Mutations in a minibinder against a GntR family transcriptional regulator

The target is a GntR family transcriptional regulator from Acidobacteriaceae.

Target sequence: MTHSLNKRKETVAIDCTMDRESFVPLYLQIKSWLLSKIEAGQLSQGDVIPSETQFTSALRVSRGTVRQALFELRLEGYLVRKKGLGTFIGLSDSNMLRDSRC

Starting binder sequence: SSEALLREFEREARSDPELAELWAEYENFKRMIEERLGGERAEAFLEQLMEEFLDTYLEIKRQQ

This is the structural model for those sequences.
């Protein structure tokens, strides 16, 4: 059978449409979409997210736009980049900023 | 060494438009780290950032 999980770790499909008439910058729209997938349980801790190339191809946005979105999520603790493997939902999310959410 | 490669990357960015764009992006992300993080966490992110951008720099150079 196909085995999208077996060929390369498969990730969520990029099913959003960029709203180019919005005042919300495209990179923030990408951030919001990813956060919504995490909130919905479609991306869980340890899951790989789509690559930069998958984002630029699906959304027709620049690599700089995608890099900005993903980098900000990394700084905020939602994502971890593992060289050669991809970018993953991180082990330390925004609740770690406090800690408090045991 | 990674520091030596970074100096080469910066130097070449002065005369190569593609590398100049990459360098500007590196500097922007570096500033974001320094503005938002401190201490050991900032240091870890800066090291990771340098490695990622050096890998991209080397890939571009290989294709030239």
């Amino acid at each position: 059978m196909t085995h999208s999980l077996n060929k390369r770790k498969e990730t969520v499909a990029i099913d959003c449409t960029m709203d180019r008439e919005s005042f919300v910058p495209l990179y923030l729209q990408i951030k919001s979409w990813l956060l919504s997938k995490i909130e919905a349980g479609q991306l869980s801790q340890g899951d790989v997210i789509p690559s930069e190339t998958q984002f630029t191809s699906a959304l027709r946005v620049s690599r700089g736009t995608v890099r900005q979105a993903l980098f900000e999520l990394r700084l905020e603790g939602y994502l971890v980049r593992k060289k050669g493997l991809g970018t993953f939902i991180g082990l330390s999310d925004s609740n770690m900023l406090r800690d408090s959410r045991c | 060494s990674s520091e030596a490669l970074l100096r080469e990357f910066e130097r070449e960015a002065r005369s190569d438009p593609e590398l100049a764009e990459l360098w500007a992006e590196y500097e922007n992300f570096k500033r974001m780290i320094e503005e938002r993080l401190g201490g050991e966490r900032a240091e870890a992110f800066l090291e990771q950032l340098m490695e990622e951008f050096l890998d991209t720099y080397l890939e571009i150079k290989r294709q030239q």

All structures and binding outcomes described here are computed predictions, with no affinity measurements behind them.

(1) Phe45Met/Phe53Tyr changes two residues in the binder's third helix. Phe45 rests against target Arg74 and Leu75, while Phe53 has no persistent contact with the target. Applied to the starting design, the pair yields a binder predicted to be tighter, and both mutations are carried forward. Met45 keeps the same partners, Tyr53 grazes target Arg67, and binder Glu25 loses its packing against that arginine. Flexible methionine may fit better than a rigid ring, but neither mutation can be credited separately.

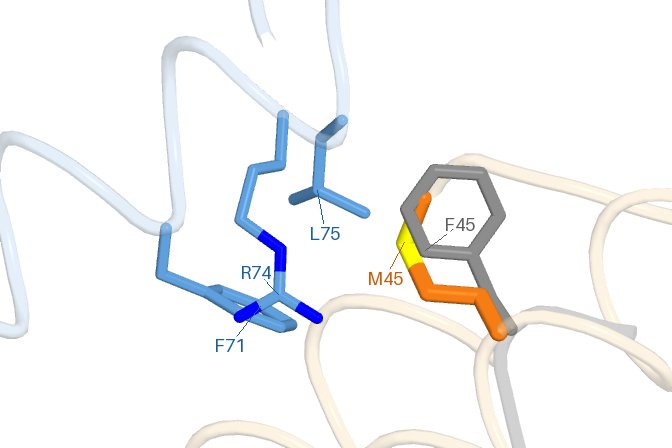
Phe45Met beside target Phe71, Arg74 and Leu75, with the old side chain in gray, the new one in orange and target residues in blue. In every panel, a dashed line is a polar contact in that particular model; the description keeps to bonds found in a majority of the models.

(2) Leu49Ala shortens a third-helix side chain that lies against target Phe71. Predicted binding gets worse relative to the best design so far. Ala49 still reaches Phe71, but contacts shift elsewhere: binder Arg36 gains a salt bridge to target Glu72, while binder Glu25 loses its bridge to target Arg67. A methyl group probably covers too little of the aromatic ring to replace leucine.

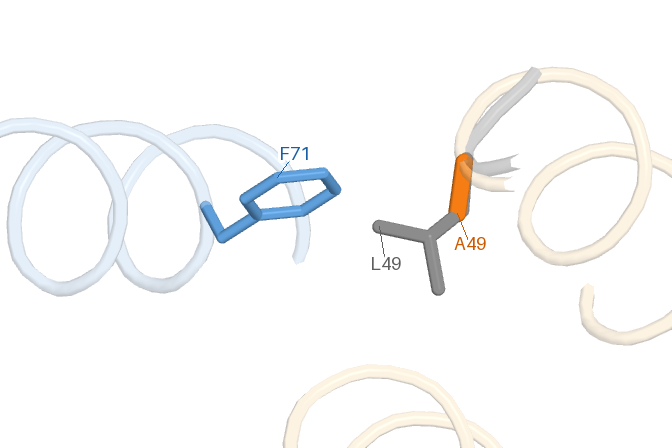
Leu49Ala near target Phe71, with the old binder superimposed on the new pose.

(3) Met32Asp replaces a second-helix residue that contacts target Phe71, Glu72 and Leu75. The predicted effect is strongly detrimental. Asp32 loses that packing and places its negative charge near Glu72. Lost hydrophobic contact and charge repulsion probably both contribute, outweighing a new salt bridge from binder Glu25 to target Arg63.

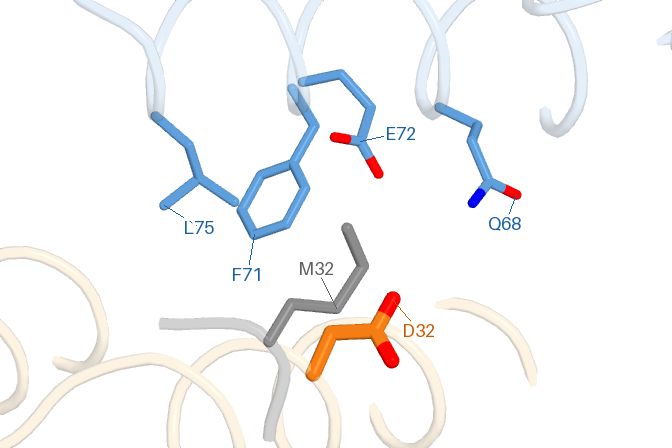
Met32Asp with target Gln68, Phe71, Glu72 and Leu75.

(4) Leu37Lys/Met45Phe/Glu52Asp alters the loop after the second helix and two third-helix sites. Leu37 touches target Leu75, Met45 meets target Arg74 and Leu75, and Glu52 forms salt bridges with target Arg74 and Arg81. The combination yields a looser binder in the prediction. Lys37 makes no lasting contact, Phe45 retains methionine's partners, and the shorter Asp52 bridges only to Arg81. The losses at Leu75 and Arg74 are both plausible causes.

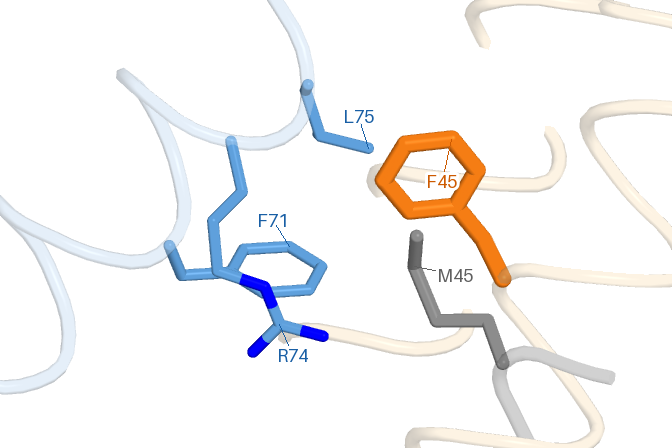
Met45Phe with target Phe71, Arg74 and Leu75.

(5) Leu49Lys puts a charged side chain in place of the leucine adjoining target Phe71. Modelled binding gets worse. Lys49 gives up the ring contact and sits near the like-charged target Arg74, while binder Met32 loses contact with target Glu72 and Leu75. Together with the alanine variant, this suggests that position 49 needs nonpolar bulk.

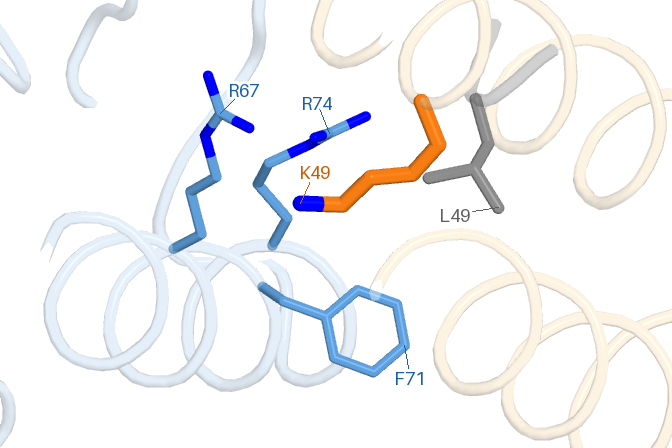
Leu49Lys with target Arg67, Phe71 and Arg74.

(6) Met45Tyr introduces a phenol ring where methionine contacts target Arg74 and Leu75. The mutation is predicted to be detrimental. Tyr45 stays against Leu75 and hydrogen-bonds to the Arg74 backbone, but binder Leu37 loses Leu75, and binder Gln48 loses its hydrogen bond to the backbone of target Arg81. The larger ring may disturb its neighbors more than its own hydrogen bond repays.

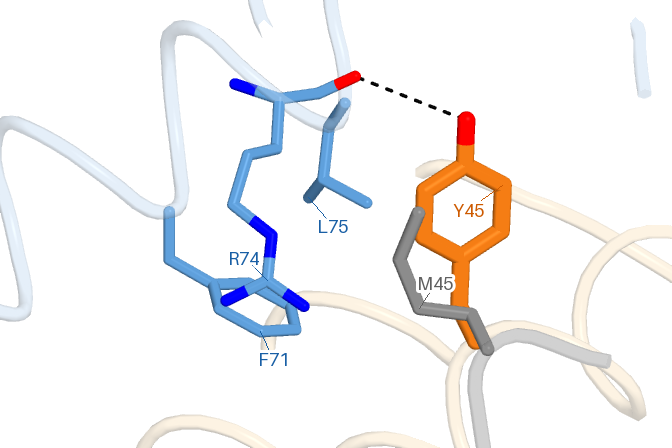
Met45Tyr with target Phe71, Arg74 and Leu75.

(7) Arg36Asn changes a residue late in the second helix that leans on target Leu75. It yields a binder computed to be tighter and is carried forward. Asn36 preserves the Leu75 contact, and binder Arg41 gains a hydrogen bond to the backbone of target Arg74. A compact, neutral side chain may let this end of the binder settle more favorably.

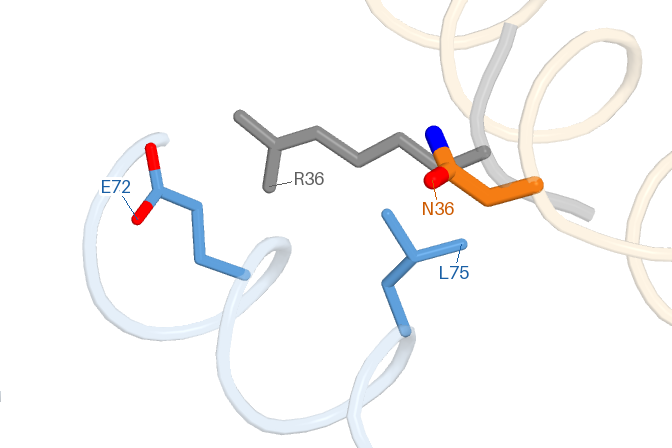
Arg36Asn with target Glu72 and Leu75.

(8) Met32Val/Gln48Asp/Glu52Asp shortens three interface side chains. In the best design so far, Met32 contacts target Phe71 and Leu75, Gln48 hydrogen-bonds to target Arg74 and the Arg81 backbone, and Glu52 pairs with Arg74 and lies along Arg81. Predicted binding gets much worse. Val32 reaches only Phe71, Asp48 touches Arg81 without either hydrogen bond, and binder Leu49 loses Phe71. Asp52 bridges both arginines, so charge pairing there seems unable to offset the combined losses.

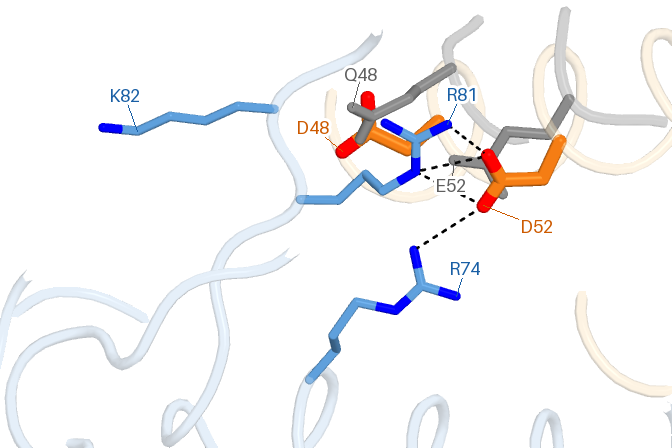
Glu52Asp and Gln48Asp with target Arg74, Arg81 and Lys82.

(9) Leu5Glu/Leu46Lys/Thr56Leu involves the first and third helices. Neither original leucine contacts the target consistently, and Thr56 only brushes target Arg67. The predicted effect is beneficial, and all three mutations are carried forward. Glu5 and Lys46 make no stable target contacts, Leu56 remains marginal at Arg67, and binder Met45 loses its contact with target Arg74. These contacts do not explain the gain. Leucine favors a helix more than threonine does, which might help, but no mutation is isolated here.

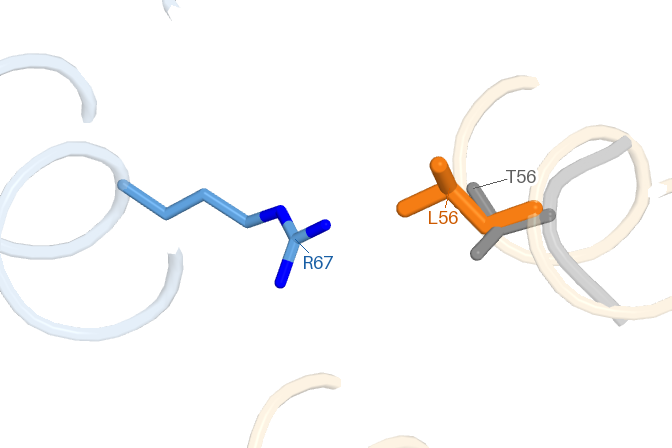
Thr56Leu near target Arg67.

(10) Leu22Asp/Leu49Val/Glu52Gln spans the second and third helices. Leu22 skims target Arg67, Leu49 contacts target Phe71, and Glu52 bridges target Arg74 and Arg81. The variant is expected to be a much looser binder. Asp22 gains a salt bridge to Arg67 and Val49 still touches Phe71, but neutral Gln52 trades its salt bridges for a hydrogen bond to Arg74. Binder Gln48 also loses its hydrogen bonds. The weakened polar network is a likely cause, although the other mutations may contribute.

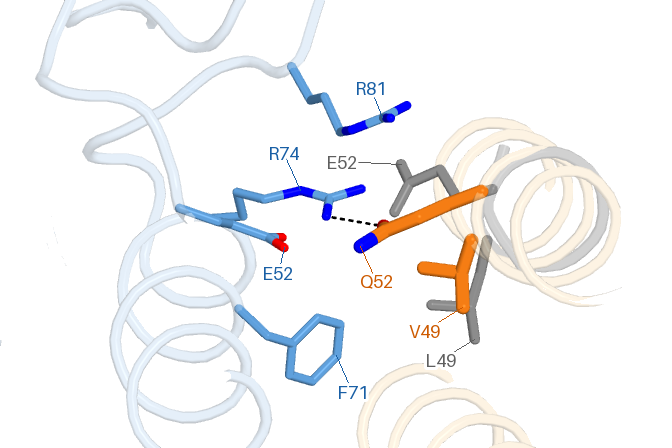
Binder mutations Glu52Gln and Leu49Val with the target's own Glu52, Phe71, Arg74 and Arg81.

(11) Glu25Asp/Leu37Asp/Leu49Met changes the second-helix glutamate paired with target Arg67, the loop leucine touching target Leu75 and the leucine against target Phe71. Computed binding gets far worse. Asp25 and Met49 keep their partners, whereas Asp37 no longer holds Leu75. As with Lys37, a charged residue appears poorly suited to this hydrophobic contact, but neither variant changes position 37 alone.

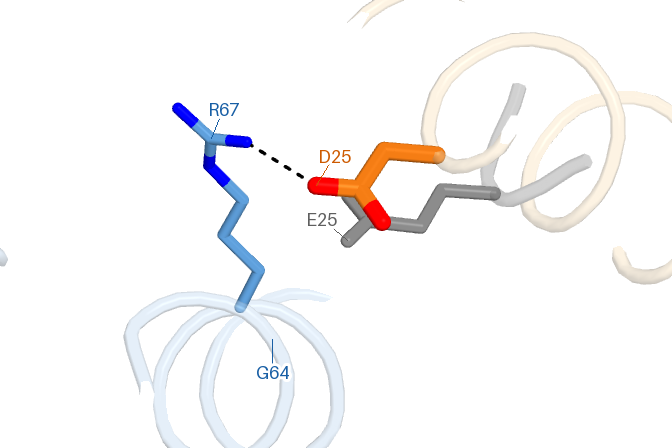
Glu25Asp with target Gly64 and Arg67.

(12) Leu22Ala/Phe29Trp/Asp55Glu alters a faint contact with target Arg67, a second-helix ring lying across target Arg67, Gln68 and Phe71, and a third-helix salt bridge to target Lys83, respectively. The combination is predicted to be strongly detrimental. Ala22 loses its contact, Trp29 shifts from Arg67 toward target Glu72, and Glu55 only grazes Lys83. Binder Met32 loses Phe71 and Glu72, and binder Asn36 loses target Leu75. The bulky indole may crowd its neighbors, with the lost salt bridge adding to the cost.

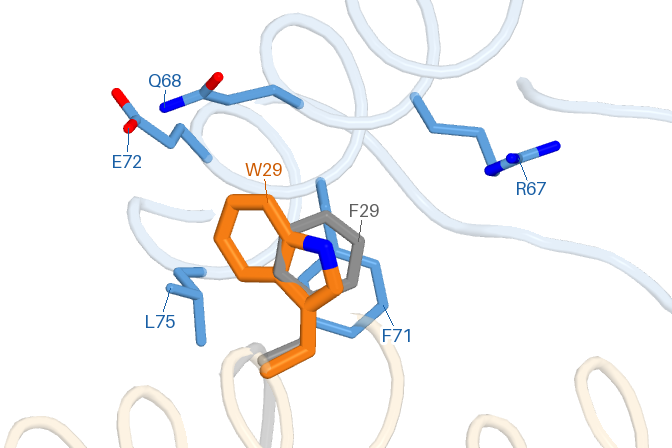
Phe29Trp with target Arg67, Gln68, Phe71, Glu72 and Leu75.

(13) Ile33Lys/Leu37Met replaces the second-helix isoleucine against target Phe71 and the loop leucine against target Leu75. This yields a far looser binder in the prediction. The variant cannot be placed reliably on the target, so its contacts are unknown. Introducing a charge beside Phe71 seems the more disruptive change, though the two are not separated.

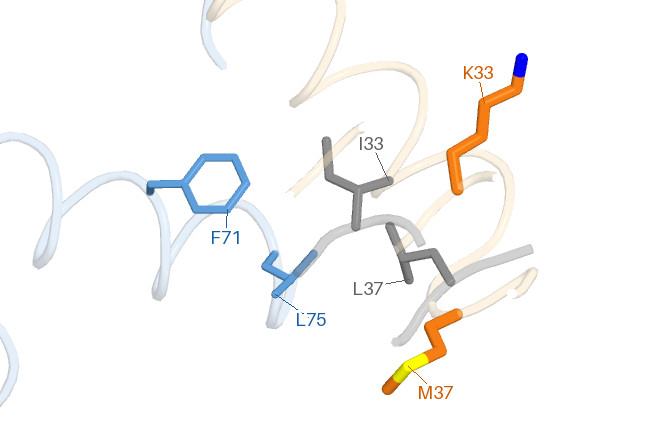
Ile33Lys/Leu37Met with target Phe71 and Leu75, the variant being superimposed on the earlier design's pose.

(14) Ile33Met exchanges the branched side chain at target Phe71 for a linear one. Predicted binding gets worse. Met33 retains Phe71, and binder Met45 regains target Arg74, so the contacts offer no clear explanation. Isoleucine's more rigid shape may fit the site better.

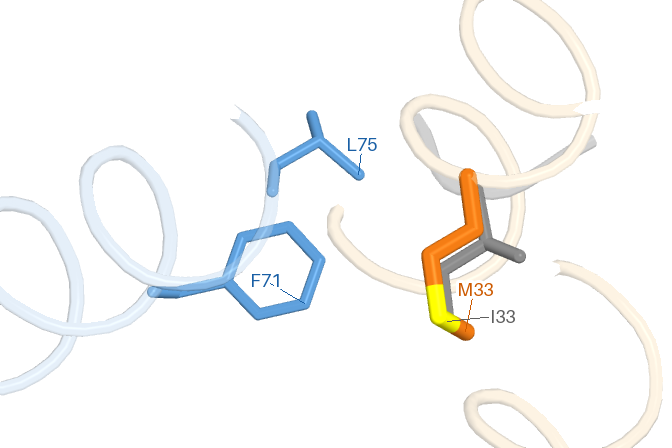
Ile33Met with target Phe71 and Leu75.

(15) Phe29Leu/Asp55Glu changes the ring spanning target Arg67, Gln68 and Phe71 and the aspartate paired with target Lys83. The modelled effect is detrimental. Leu29 reaches only Phe71, and Glu55 again fails to form the salt bridge. Binder Met45 gains Phe71 as binder Met32 loses it. Either the smaller surface at position 29 or the missing charge pair could account for the decline.

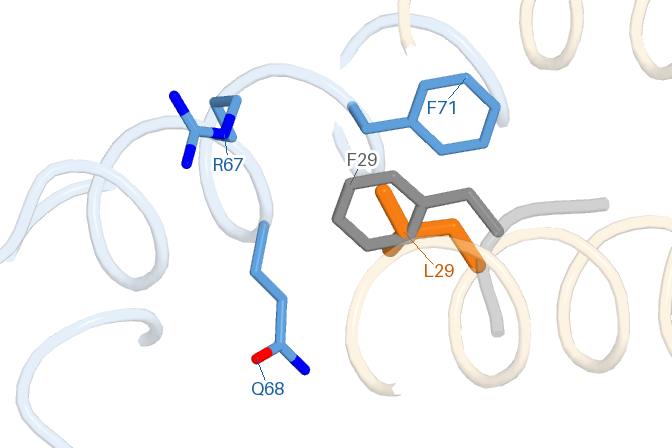
Phe29Leu with target Arg67, Gln68 and Phe71.

(16) Phe29Asp substitutes a small acid for the same ring over target Arg67, Gln68 and Phe71. It yields a binder predicted to be much looser. No dependable bound arrangement emerges, despite the potential for pairing with Arg67. This suggests that the ring's broad nonpolar surface anchors the interface.

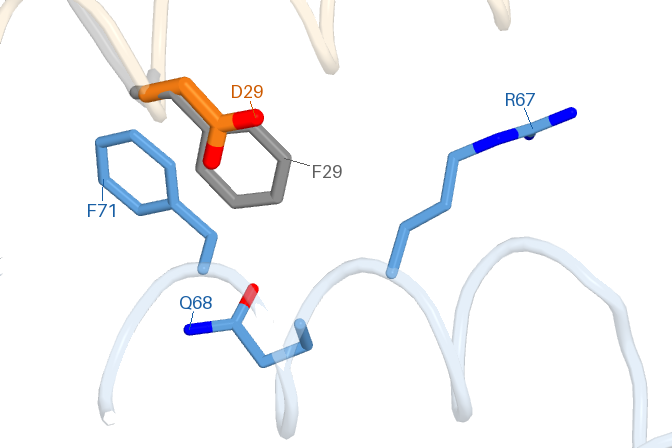
Phe29Asp with target Arg67, Gln68 and Phe71, the variant being superimposed on the earlier design's pose.

The best design overall is variant 9, which carries Leu5Glu/Arg36Asn/Phe45Met/Leu46Lys/Phe53Tyr/Thr56Leu relative to the start. It is predicted to bind far better than the starting design, and its interface is modelled with confidence.

Final binder sequence: SSEAELREFEREARSDPELAELWAEYENFKRMIEENLGGERAEAMKEQLMEEYLDLYLEIKRQQ

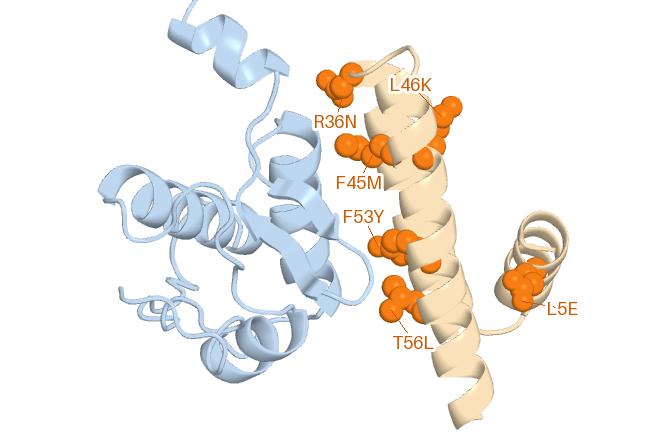
The final complex, with the target in pale blue, the binder in pale orange and side chains that differ from the start as orange spheres.

The predictions favor a closely fitted hydrophobic patch over target Phe71 and Leu75. Binder Phe29, Met32, Ile33 and Leu49 surround Phe71, while Met32, Leu37 and Met45 cover Leu75. Single mutations support an uncharged, bulky residue at positions 29, 32 and 49, isoleucine over methionine at 33, methionine over tyrosine at 45, and asparagine over arginine at 36.

Around this patch, the favored design meets the target's positive charges with acids: binder Glu25 pairs with Arg67, Glu52 with Arg74 and Arg81, and Asp55 with Lys83. Binder Arg41 and Gln48 add hydrogen bonds to the target backbone. Side-chain length and charge appear to matter at this rim, although the evidence comes from combined mutations. The predictions argue against placing charges in the hydrophobic patch, shrinking its side chains or crowding it with larger rings, and a new salt bridge or hydrogen bond generally does not make up for such changes.